# Substitutions in a Minibinder Designed Against Valine--tRNA Ligase

The target is valine--tRNA ligase from Chloroflexota.

Target sequence, possibly a single domain of the enzyme: MMACWPEPDTTLLDDEAEEQMELMMALIRSIRNRRAEYNVTPGKRIPAAIAAGDASEWLDKQRAVLCFLAKLDPSQLAIQPTTQPPAQAATMVVGDVVCHLPLAGLVDLEAERERLSKELAAIEARIARSESLLAGEFAQKAPAHVVQRERDKLADLQTEQAKLRERLAALE

Starting binder sequence: LKHALRRLRALLRRARRAAGEMARSPNPEIRRLAKRVREFYIDEMEFIEVIEDDLSEPGVALFIIRLLMGRAYRYMKRYKKLSQ

The two are predicted to dock like this:
């Protein structure tokens, strides 16, 4: 058994306060994980809308902690019992709390649309070349395994095209 | 602020070592607590980095350090209770 930890000489916190603190820290961790998934610049403060039900008053009193640790913009942070989600948001559920991070705060939407459009155009050009190749003498003269490899490449490109179209549509 | 951070780091290192011992306990409740303490340690180390990188609001930073130390003490109080 390890040596005893230092003990506070207080009767301190009730179970409700401990549960609220754990909820807040879990919410902060969830927001930080989502920021990382979107590669948000570490110092950038982002908007958030938090539907916290009965915890909303207590959580709002912790606004400074939330903004500091999760890098939220205090002027664009809403903490209410209920919210309407932004049209385009990353949504997280932590216990009974629902947090929405508007995508505009997580990504440069115009730059991301431009990037995906360029990638889509490149994929479409590759599809056109592959289709042209398979429609011509190559498909009739090349060994069967080489032609099949080109058909497999085309199918993969068409799958990627569909994914890019879905991602681009989601940004609109 | 540096002194408070050193105290928090020392407490977290002790919690991490204790979690290693707790994970080998025959008591499944202590083993579950070990997992929570390990996750807590990872989270709190990240928060220390945030505090070190943002010195613009030292009063908020000190308040956060006190909250994090309080969490560490509460986990260790729970472990002590389960060990009795």
């Amino acid at each position: 058994m390890m040596a005893c930890w230092p003990e506070p000489d207080t009767t301190l916190l009730d179970d409700e306060a401990e549960e609220q603190m754990e909820l807040m820290m879990a919410l902060i961790r969830s927001i930080r994980n989502r920021r990382a998934e979107y590669n948000v610049t570490p110092g950038k403060r982002i908007p958030a809308a938090i539907a916290a039900g009965d915890a909303s008053e207590w959580l709002d009193k912790q606004r400074a902690v939330l903004c500091f640790l999760a890098k939220l913009d205090p002027s664009q942070l809403a903490i209410q019992p209920t919210t309407q989600p932004p049209a385009q948001a990353a949504t997280m559920v932590v216990g009974d709390v629902v947090c929405h991070l508007p995508l505009a705060g997580l990504v440069d939407l115009e730059a991301e649309r431009e990037r995906l459009s360029k990638e889509l155009a490149a994929i479409e050009a590759r599809i056109a070349r592959s289709e042209s190749l398979l429609a011509g003498e190559f498909a009739q003269k090349a060994p069967a395994h080489v032609v099949q490899r080109e058909r497999d490449k085309l199918a993969d490109l068409q799958t990627e095209q569909a994914k890019l179209r879905e991602r681009l549509a989601a940004l609109e | 602020l540096k002194h408070a951070l050193r105290r928090l780091r020392a407490l977290l290192r002790r919690a991490r070592r204790a979690a290693g011992e707790m994970a080998r306990s025959p008591n499944p409740e202590i083993r579950r607590l070990a997992k929570r303490v390990r996750e807590f340690y990872i989270d709190e180390m990240e928060f220390i980095e945030v505090i070190e990188d943002d010195l613009s609001e030292p009063g908020v930073a000190l308040f956060i350090i006190r909250l994090l130390m309080g969490r560490a003490y509460r986990y260790m109080k729970r472990y002590k209770k389960l060990s009795q």

All structures and effects on binding described here are computational predictions, not measurements.

## 1. D43G/V50E

The D43G/V50E variant is predicted to bind far worse than its parent, the starting design. In the parent's second helix, Asp43 forms a salt bridge with target Arg29, and Val50 rests against target Phe68 and Leu69. The variant cannot be placed reliably on the target. Glycine removes a charged partner and may loosen the helix, while glutamate brings a charge to a hydrophobic patch, so either could be responsible.

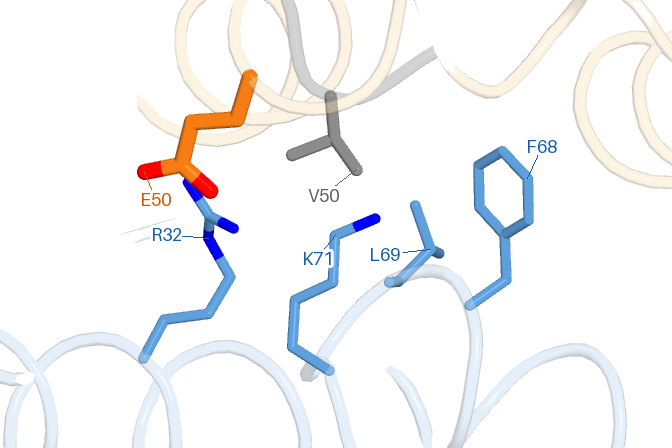
V50E overlaid on the parent's pose, with the old side chain in gray, the new one in orange, and target Arg32, Phe68, Leu69 and Lys71 in blue. Here and below, any dashes link polar atoms that lie close in one sampled model; only those that persist from model to model count as bonds in the text.

## 2. L11A

L11A is predicted to be severely damaging. Leu11, in the binder's first helix, lies against target Trp5, and with alanine in its place no dependable binding arrangement emerges. A methyl group may be too small to cover the indole ring or to support the binder's own helical packing.

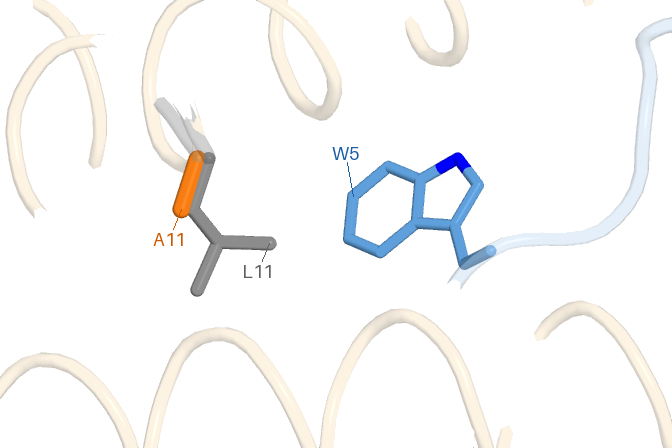
L11A superimposed on the parent's pose, beside target Trp5.

## 3. A34F

The calculation strongly disfavors A34F. Ala34, in the binder's second helix, has no persistent contact with the target, and the variant's position is uncertain, so the contacts offer no explanation. One possibility is that a bulky ring here disturbs the binder's fold.

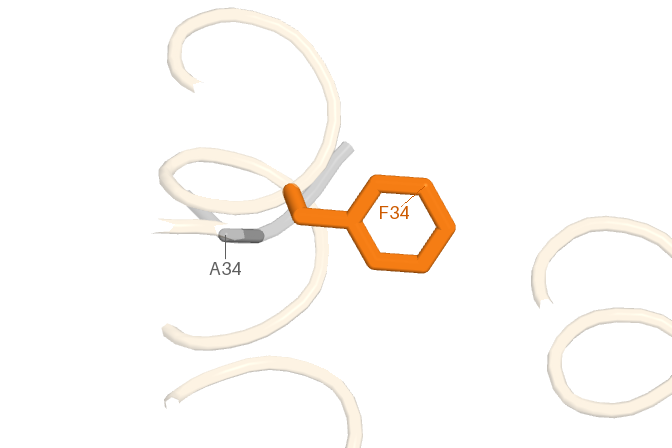
A34F laid onto the parent's pose, with no target residue near enough to draw.

## 4. K77R/K81R

Together, K77R/K81R are predicted to strengthen binding. Both positions lie in the binder's third helix, and neither steadily touches the target in the parent or in this variant. The binder shifts, separating its Val60 from target Ala64 and its Arg71 from target Met21. Arginine keeps lysine's charge while offering more hydrogen-bond donors, but the contacts do not explain the gain, and neither substitution can be credited alone. This variant becomes the parent.

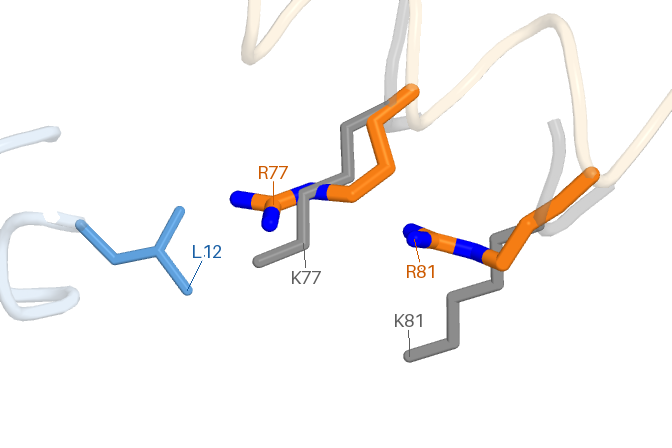
K77R/K81R, shown with target Leu12.

## 5. D54Y/A61K

With D54Y/A61K, the modelled interaction gets much weaker. In the parent, Asp54 sits in the loop between the second and third helices, pairing with target Arg45 and Lys71 and touching target Phe68. Binder Ala61, in the third helix, only grazes that same ring. No convincing complex is obtained for the variant. Removing an acid and adding a base may each be unfavorable near this positively charged part of the target, but their effects cannot be separated.

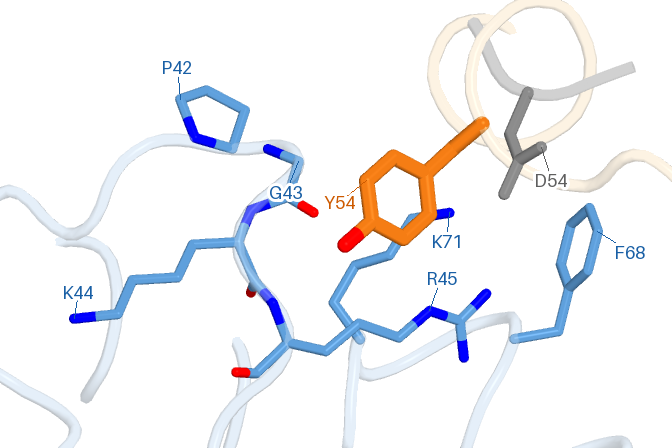
D54Y overlaid on the parent's pose, with target Pro42, Gly43, Lys44, Arg45, Phe68 and Lys71.

## 6. V50W/K80F

V50W/K80F is predicted to weaken binding. Whereas binder Val50 meets target Phe68 and Leu69, the tryptophan lies against target Ile28, Arg29 and Arg32 in a shifted complex. Position 80, in the binder's third helix, makes no lasting contact with either side chain.

Binder Asp53 and Glu57 gain salt bridges to target Arg32 and Arg45, respectively, but binder Ile51 leaves target Phe68, and binder Arg71 leaves target Glu22 and Met25. The indole may be too large for the space valine occupies, although K80F could also contribute.

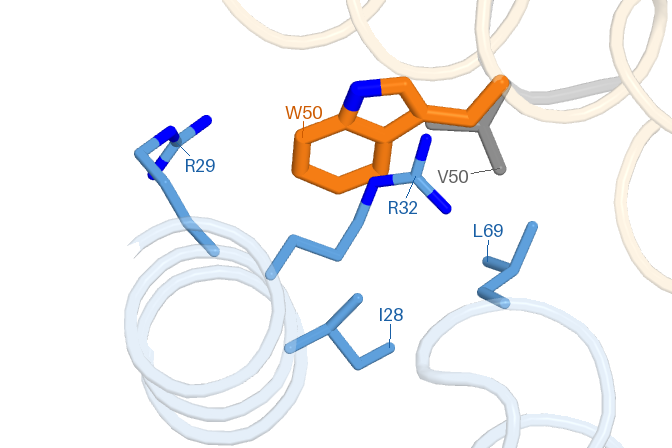
V50W with target Ile28, Arg29, Arg32 and Leu69, the parent superimposed on the new pose.

## 7. F47D

F47D is predicted to be tolerated, with binding about unchanged. Phe47, in the binder's second helix, contacts target Met25, Ile28, Arg32 and Leu69. Aspartate still touches Leu69 and forms a salt bridge with Arg32, while binder Glu57 and Val60 gain contacts with target Phe68 and Ala64, respectively. The new charge pair plausibly offsets the lost hydrophobic surface. With no clear gain, the parent keeps Phe47.

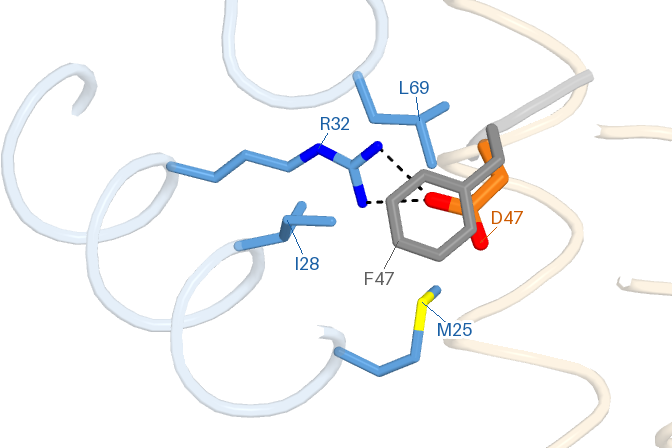
F47D among target Met25, Ile28, Arg32 and Leu69.

## 8. E44A

The E44A variant is predicted to bind better. Neither glutamate nor alanine at this position in the binder's second helix engages the target consistently, so the effect appears indirect. The binder repositions: its Arg36 pairs with target Glu22, its Phe40 meets target Met25, and its Val60 returns to target Ala64, while its Arg71 leaves Met25. Alanine's high helix propensity, or the removal of a charge, may encourage this arrangement. E44A is carried forward alongside K77R/K81R.

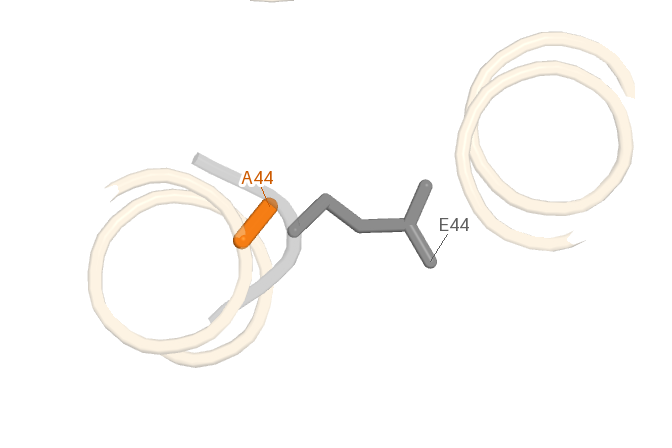
E44A, with no target residue close enough to be shown.

## 9. D54W

A large loss of binding is predicted for D54W. The parent's Asp54 bridges to target Arg45 and Lys71 beside target Phe68, whereas the variant has no well-defined placement. Tryptophan could in principle lie against an aromatic ring or a cation, but it seems a poor replacement for a compact carboxylate in this loop.

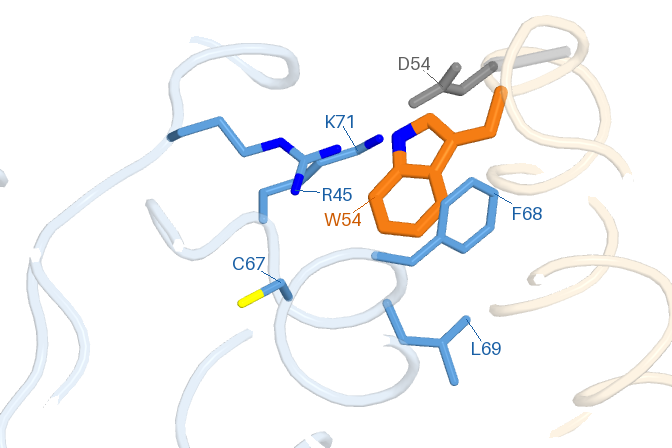
D54W laid onto the parent's pose, with target Arg45, Cys67, Phe68, Leu69 and Lys71.

## 10. D54P

D54P is heavily disfavored by the calculation. Proline keeps none of the aspartate's contacts with target Arg45, Lys71 and Phe68. The binder moves, and its Ser56 meets Phe68 instead. Loss of the charge pairing is a likely cause, and proline's restricted backbone may also reshape the loop.

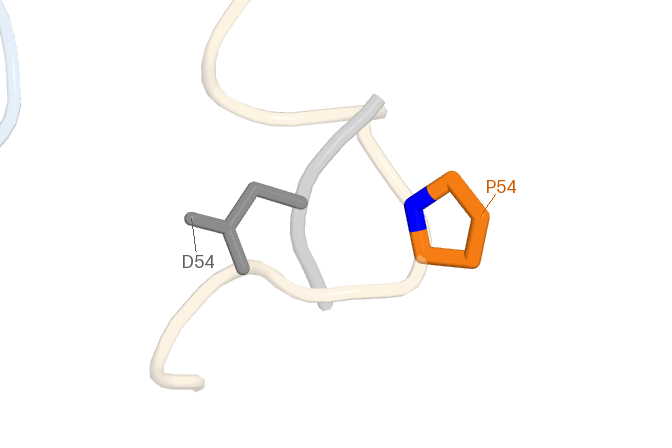
D54P with the parent laid onto the new pose and no target residue within drawing range.

## 11. I51L/D54Q

Combining the substitutions I51L/D54Q is predicted to weaken binding greatly. Leucine at position 51, in the binder's second helix, touches target Phe68 as isoleucine does. Binder Gln54 also reaches that ring but lacks the salt bridges to target Arg45 and Lys71. In the shifted complex, binder Val50 loses target Leu69, while binder Tyr73 and Arg74 meet target Pro8 and Leu13, respectively. I51L may share the responsibility, but the loss of negative charge is common to every replacement of Asp54.

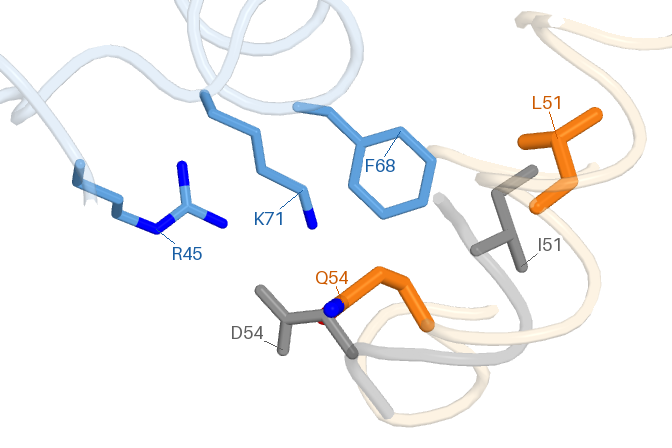
I51L/D54Q beside target Arg45, Phe68 and Lys71.

## 12. I64E

I64E is predicted to be highly damaging. Ile64 projects from the binder's third helix onto target Val65, Phe68 and Leu69, and the glutamate variant yields no trustworthy complex. Burying a carboxylate among these nonpolar side chains would probably strip it of water without supplying a compensating partner.

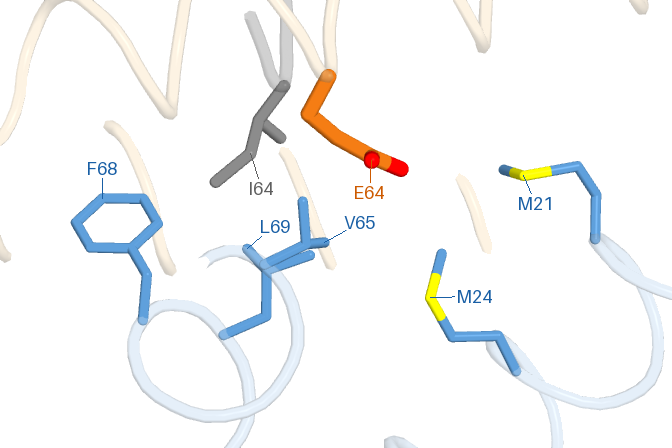
I64E with target Met21, Met24, Val65, Phe68 and Leu69.

## 13. F63G

F63G leaves the modelled interaction about as strong as before. Phe63, in the binder's third helix, touches target Val65, whereas glycine has no stable contact. The salt bridge from binder Arg74 to target Glu18 also disappears. The ring appears dispensable, perhaps because neighboring Ile64 also covers target Val65. The substitution is not carried forward.

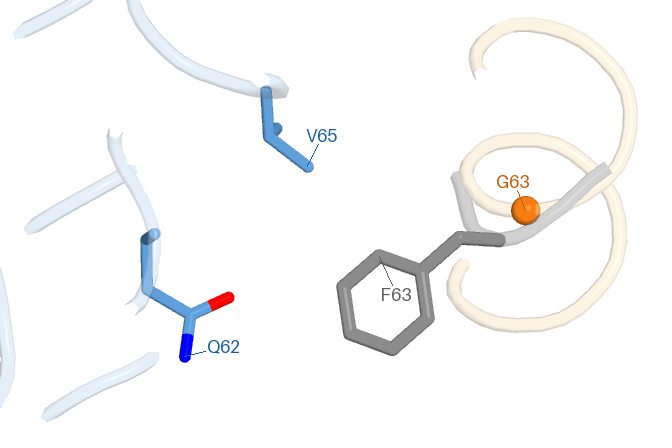
F63G near target Gln62 and Val65.

## 14. F47D with Ala44 present

Made in the parent that now carries E44A, F47D is predicted to be roughly neutral. Binder Phe47 here contacts target Met25, Ile28 and Leu69, while aspartate retains Leu69 and pairs with target Arg32. The binder shifts, its Phe40 losing target Met25 and its Arg71 no longer lying closely against target Glu22. An electrostatic contact again seems to compensate for hydrophobic ones, and the parent is retained.

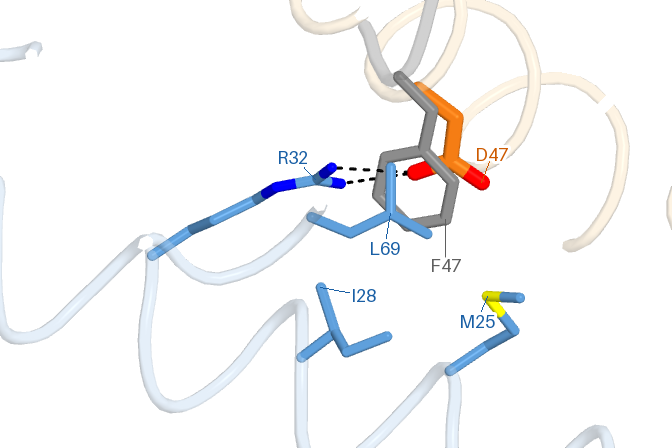
F47D in the Ala44 background, with target Met25, Ile28, Arg32 and Leu69.

## 15. I64F

The calculation disfavors I64F. Like the parent's Ile64, phenylalanine touches target Val65 and Leu69, but it gives up target Phe68 and extends to target Met21 and Met24. Binder Ala61 gains contact with Phe68 as binder Val50 loses it. The predicted penalty is smaller than for glutamate, suggesting that the site needs a nonpolar residue but also selects for shape, with branched isoleucine fitting better than a broad ring.

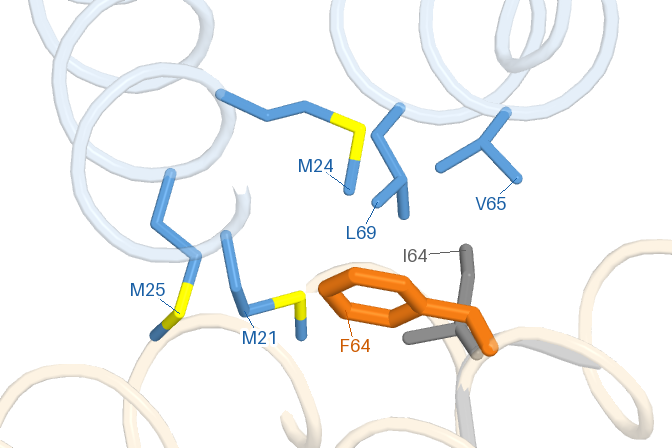
I64F with target Met21, Met24, Met25, Val65 and Leu69, the parent overlaid on the new pose.

## 16. R71Q

R71Q is predicted to be advantageous. Arg71, in the binder's third helix, forms a salt bridge with target Glu22. Glutamine instead hydrogen-bonds to the backbone of target Glu18 and rests against target Met21. Nearby, binder Leu68 also reaches Met21, and binder Arg36 gains a salt bridge to Glu18, while binder Arg74 loses its own and touches target Ala17. Farther away, binder Asp54 loses its bridge to target Arg45.

A shorter, neutral amide may suit this mixed surface because it can satisfy a backbone group while sitting beside methionine. This variant becomes the parent.

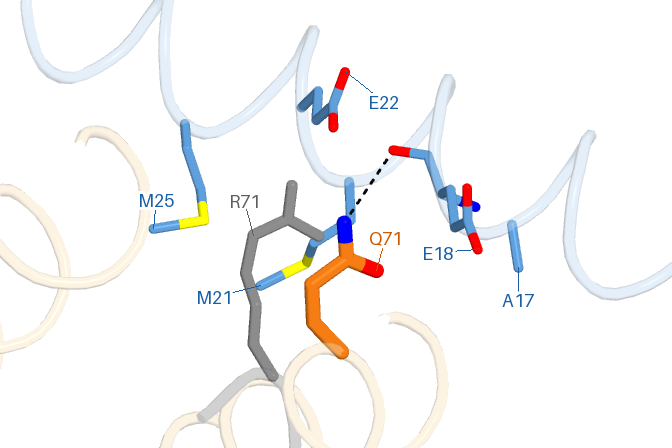
R71Q with target Ala17, Glu18, Met21, Glu22 and Met25.

## 17. F47D with Gln71 present

In the parent containing R71Q, F47D is predicted to be tolerated, without clear benefit. Aspartate trades the phenylalanine's contacts with target Met25 and Ile28 for a salt bridge to target Arg32, keeping target Leu69. Binder Glu46 settles against Arg32, and binder Glu57 loses its bridge to target Arg45. The similar result in each background suggests that this position borders nonpolar and charged surfaces and can use either. Phe47 stays.

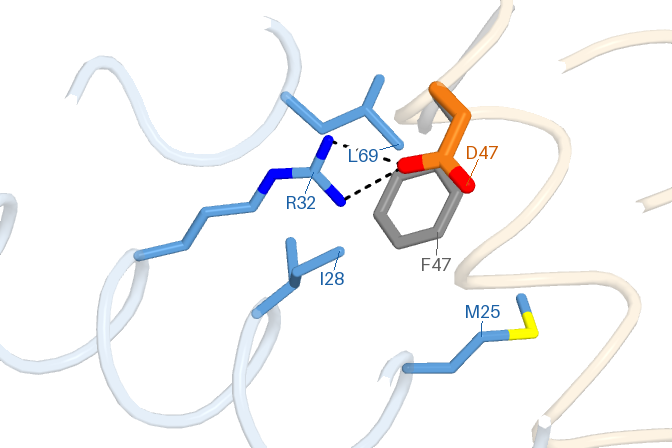
F47D in the Gln71 background, with target Met25, Ile28, Arg32 and Leu69.

## The preferred design and its interface

The best design overall carries E44A/R71Q/K77R/K81R and is predicted to bind far better than the starting design, with a confidently modelled interface.

Final binder sequence: LKHALRRLRALLRRARRAAGEMARSPNPEIRRLAKRVREFYIDAMEFIEVIEDDLSEPGVALFIIRLLMGQAYRYMRRYKRLSQ

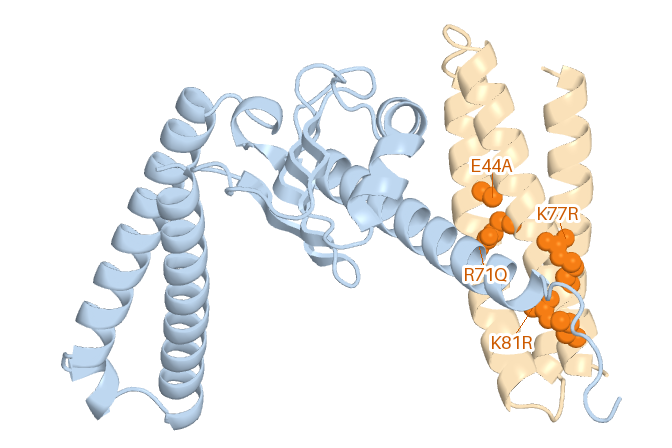
The whole final complex, with the target in pale blue, the binder in pale orange, and the side chains changed by E44A/R71Q/K77R/K81R as orange spheres.

The predictions favor a binder whose second and third helices cover the target's hydrophobic surface. Binder Val50, Ile51, Val60 and Ile64 gather around target Phe68, while binder Phe40, Phe47, Leu67 and Leu68 cover the region of target Met21 and Met25. Isoleucine is preferred at binder position 64 over an acid or an aromatic ring. Valine appears preferable at position 50, although its replacements occur only in double variants. By contrast, position 47 accepts either phenylalanine or aspartate, and position 63 can lose its ring.

Around this patch, the calculations favor complementary polar groups. The clearest is binder Asp54, whose pairing with target Lys71 persists in the final design, where binder Glu57 engages target Arg45. Binder Asp43 and Glu46 face target Arg29 and Arg32, and binder Arg36, Arg77 and Arg78 meet the acidic stretch of target Asp14, Asp15, Glu18 and Glu22. Even beside that stretch, neutral glutamine is preferred to arginine at binder position 71. Alanine at 44 is also favored, apparently indirectly, as are arginines at 77 and 81 taken together.

The predictions argue against removing the binder's acid at 54, placing charge or extra bulk at 64 and probably at 50, shortening Leu11 to alanine, or replacing Ala34 with a large ring, even though these last two positions lie outside the final interface.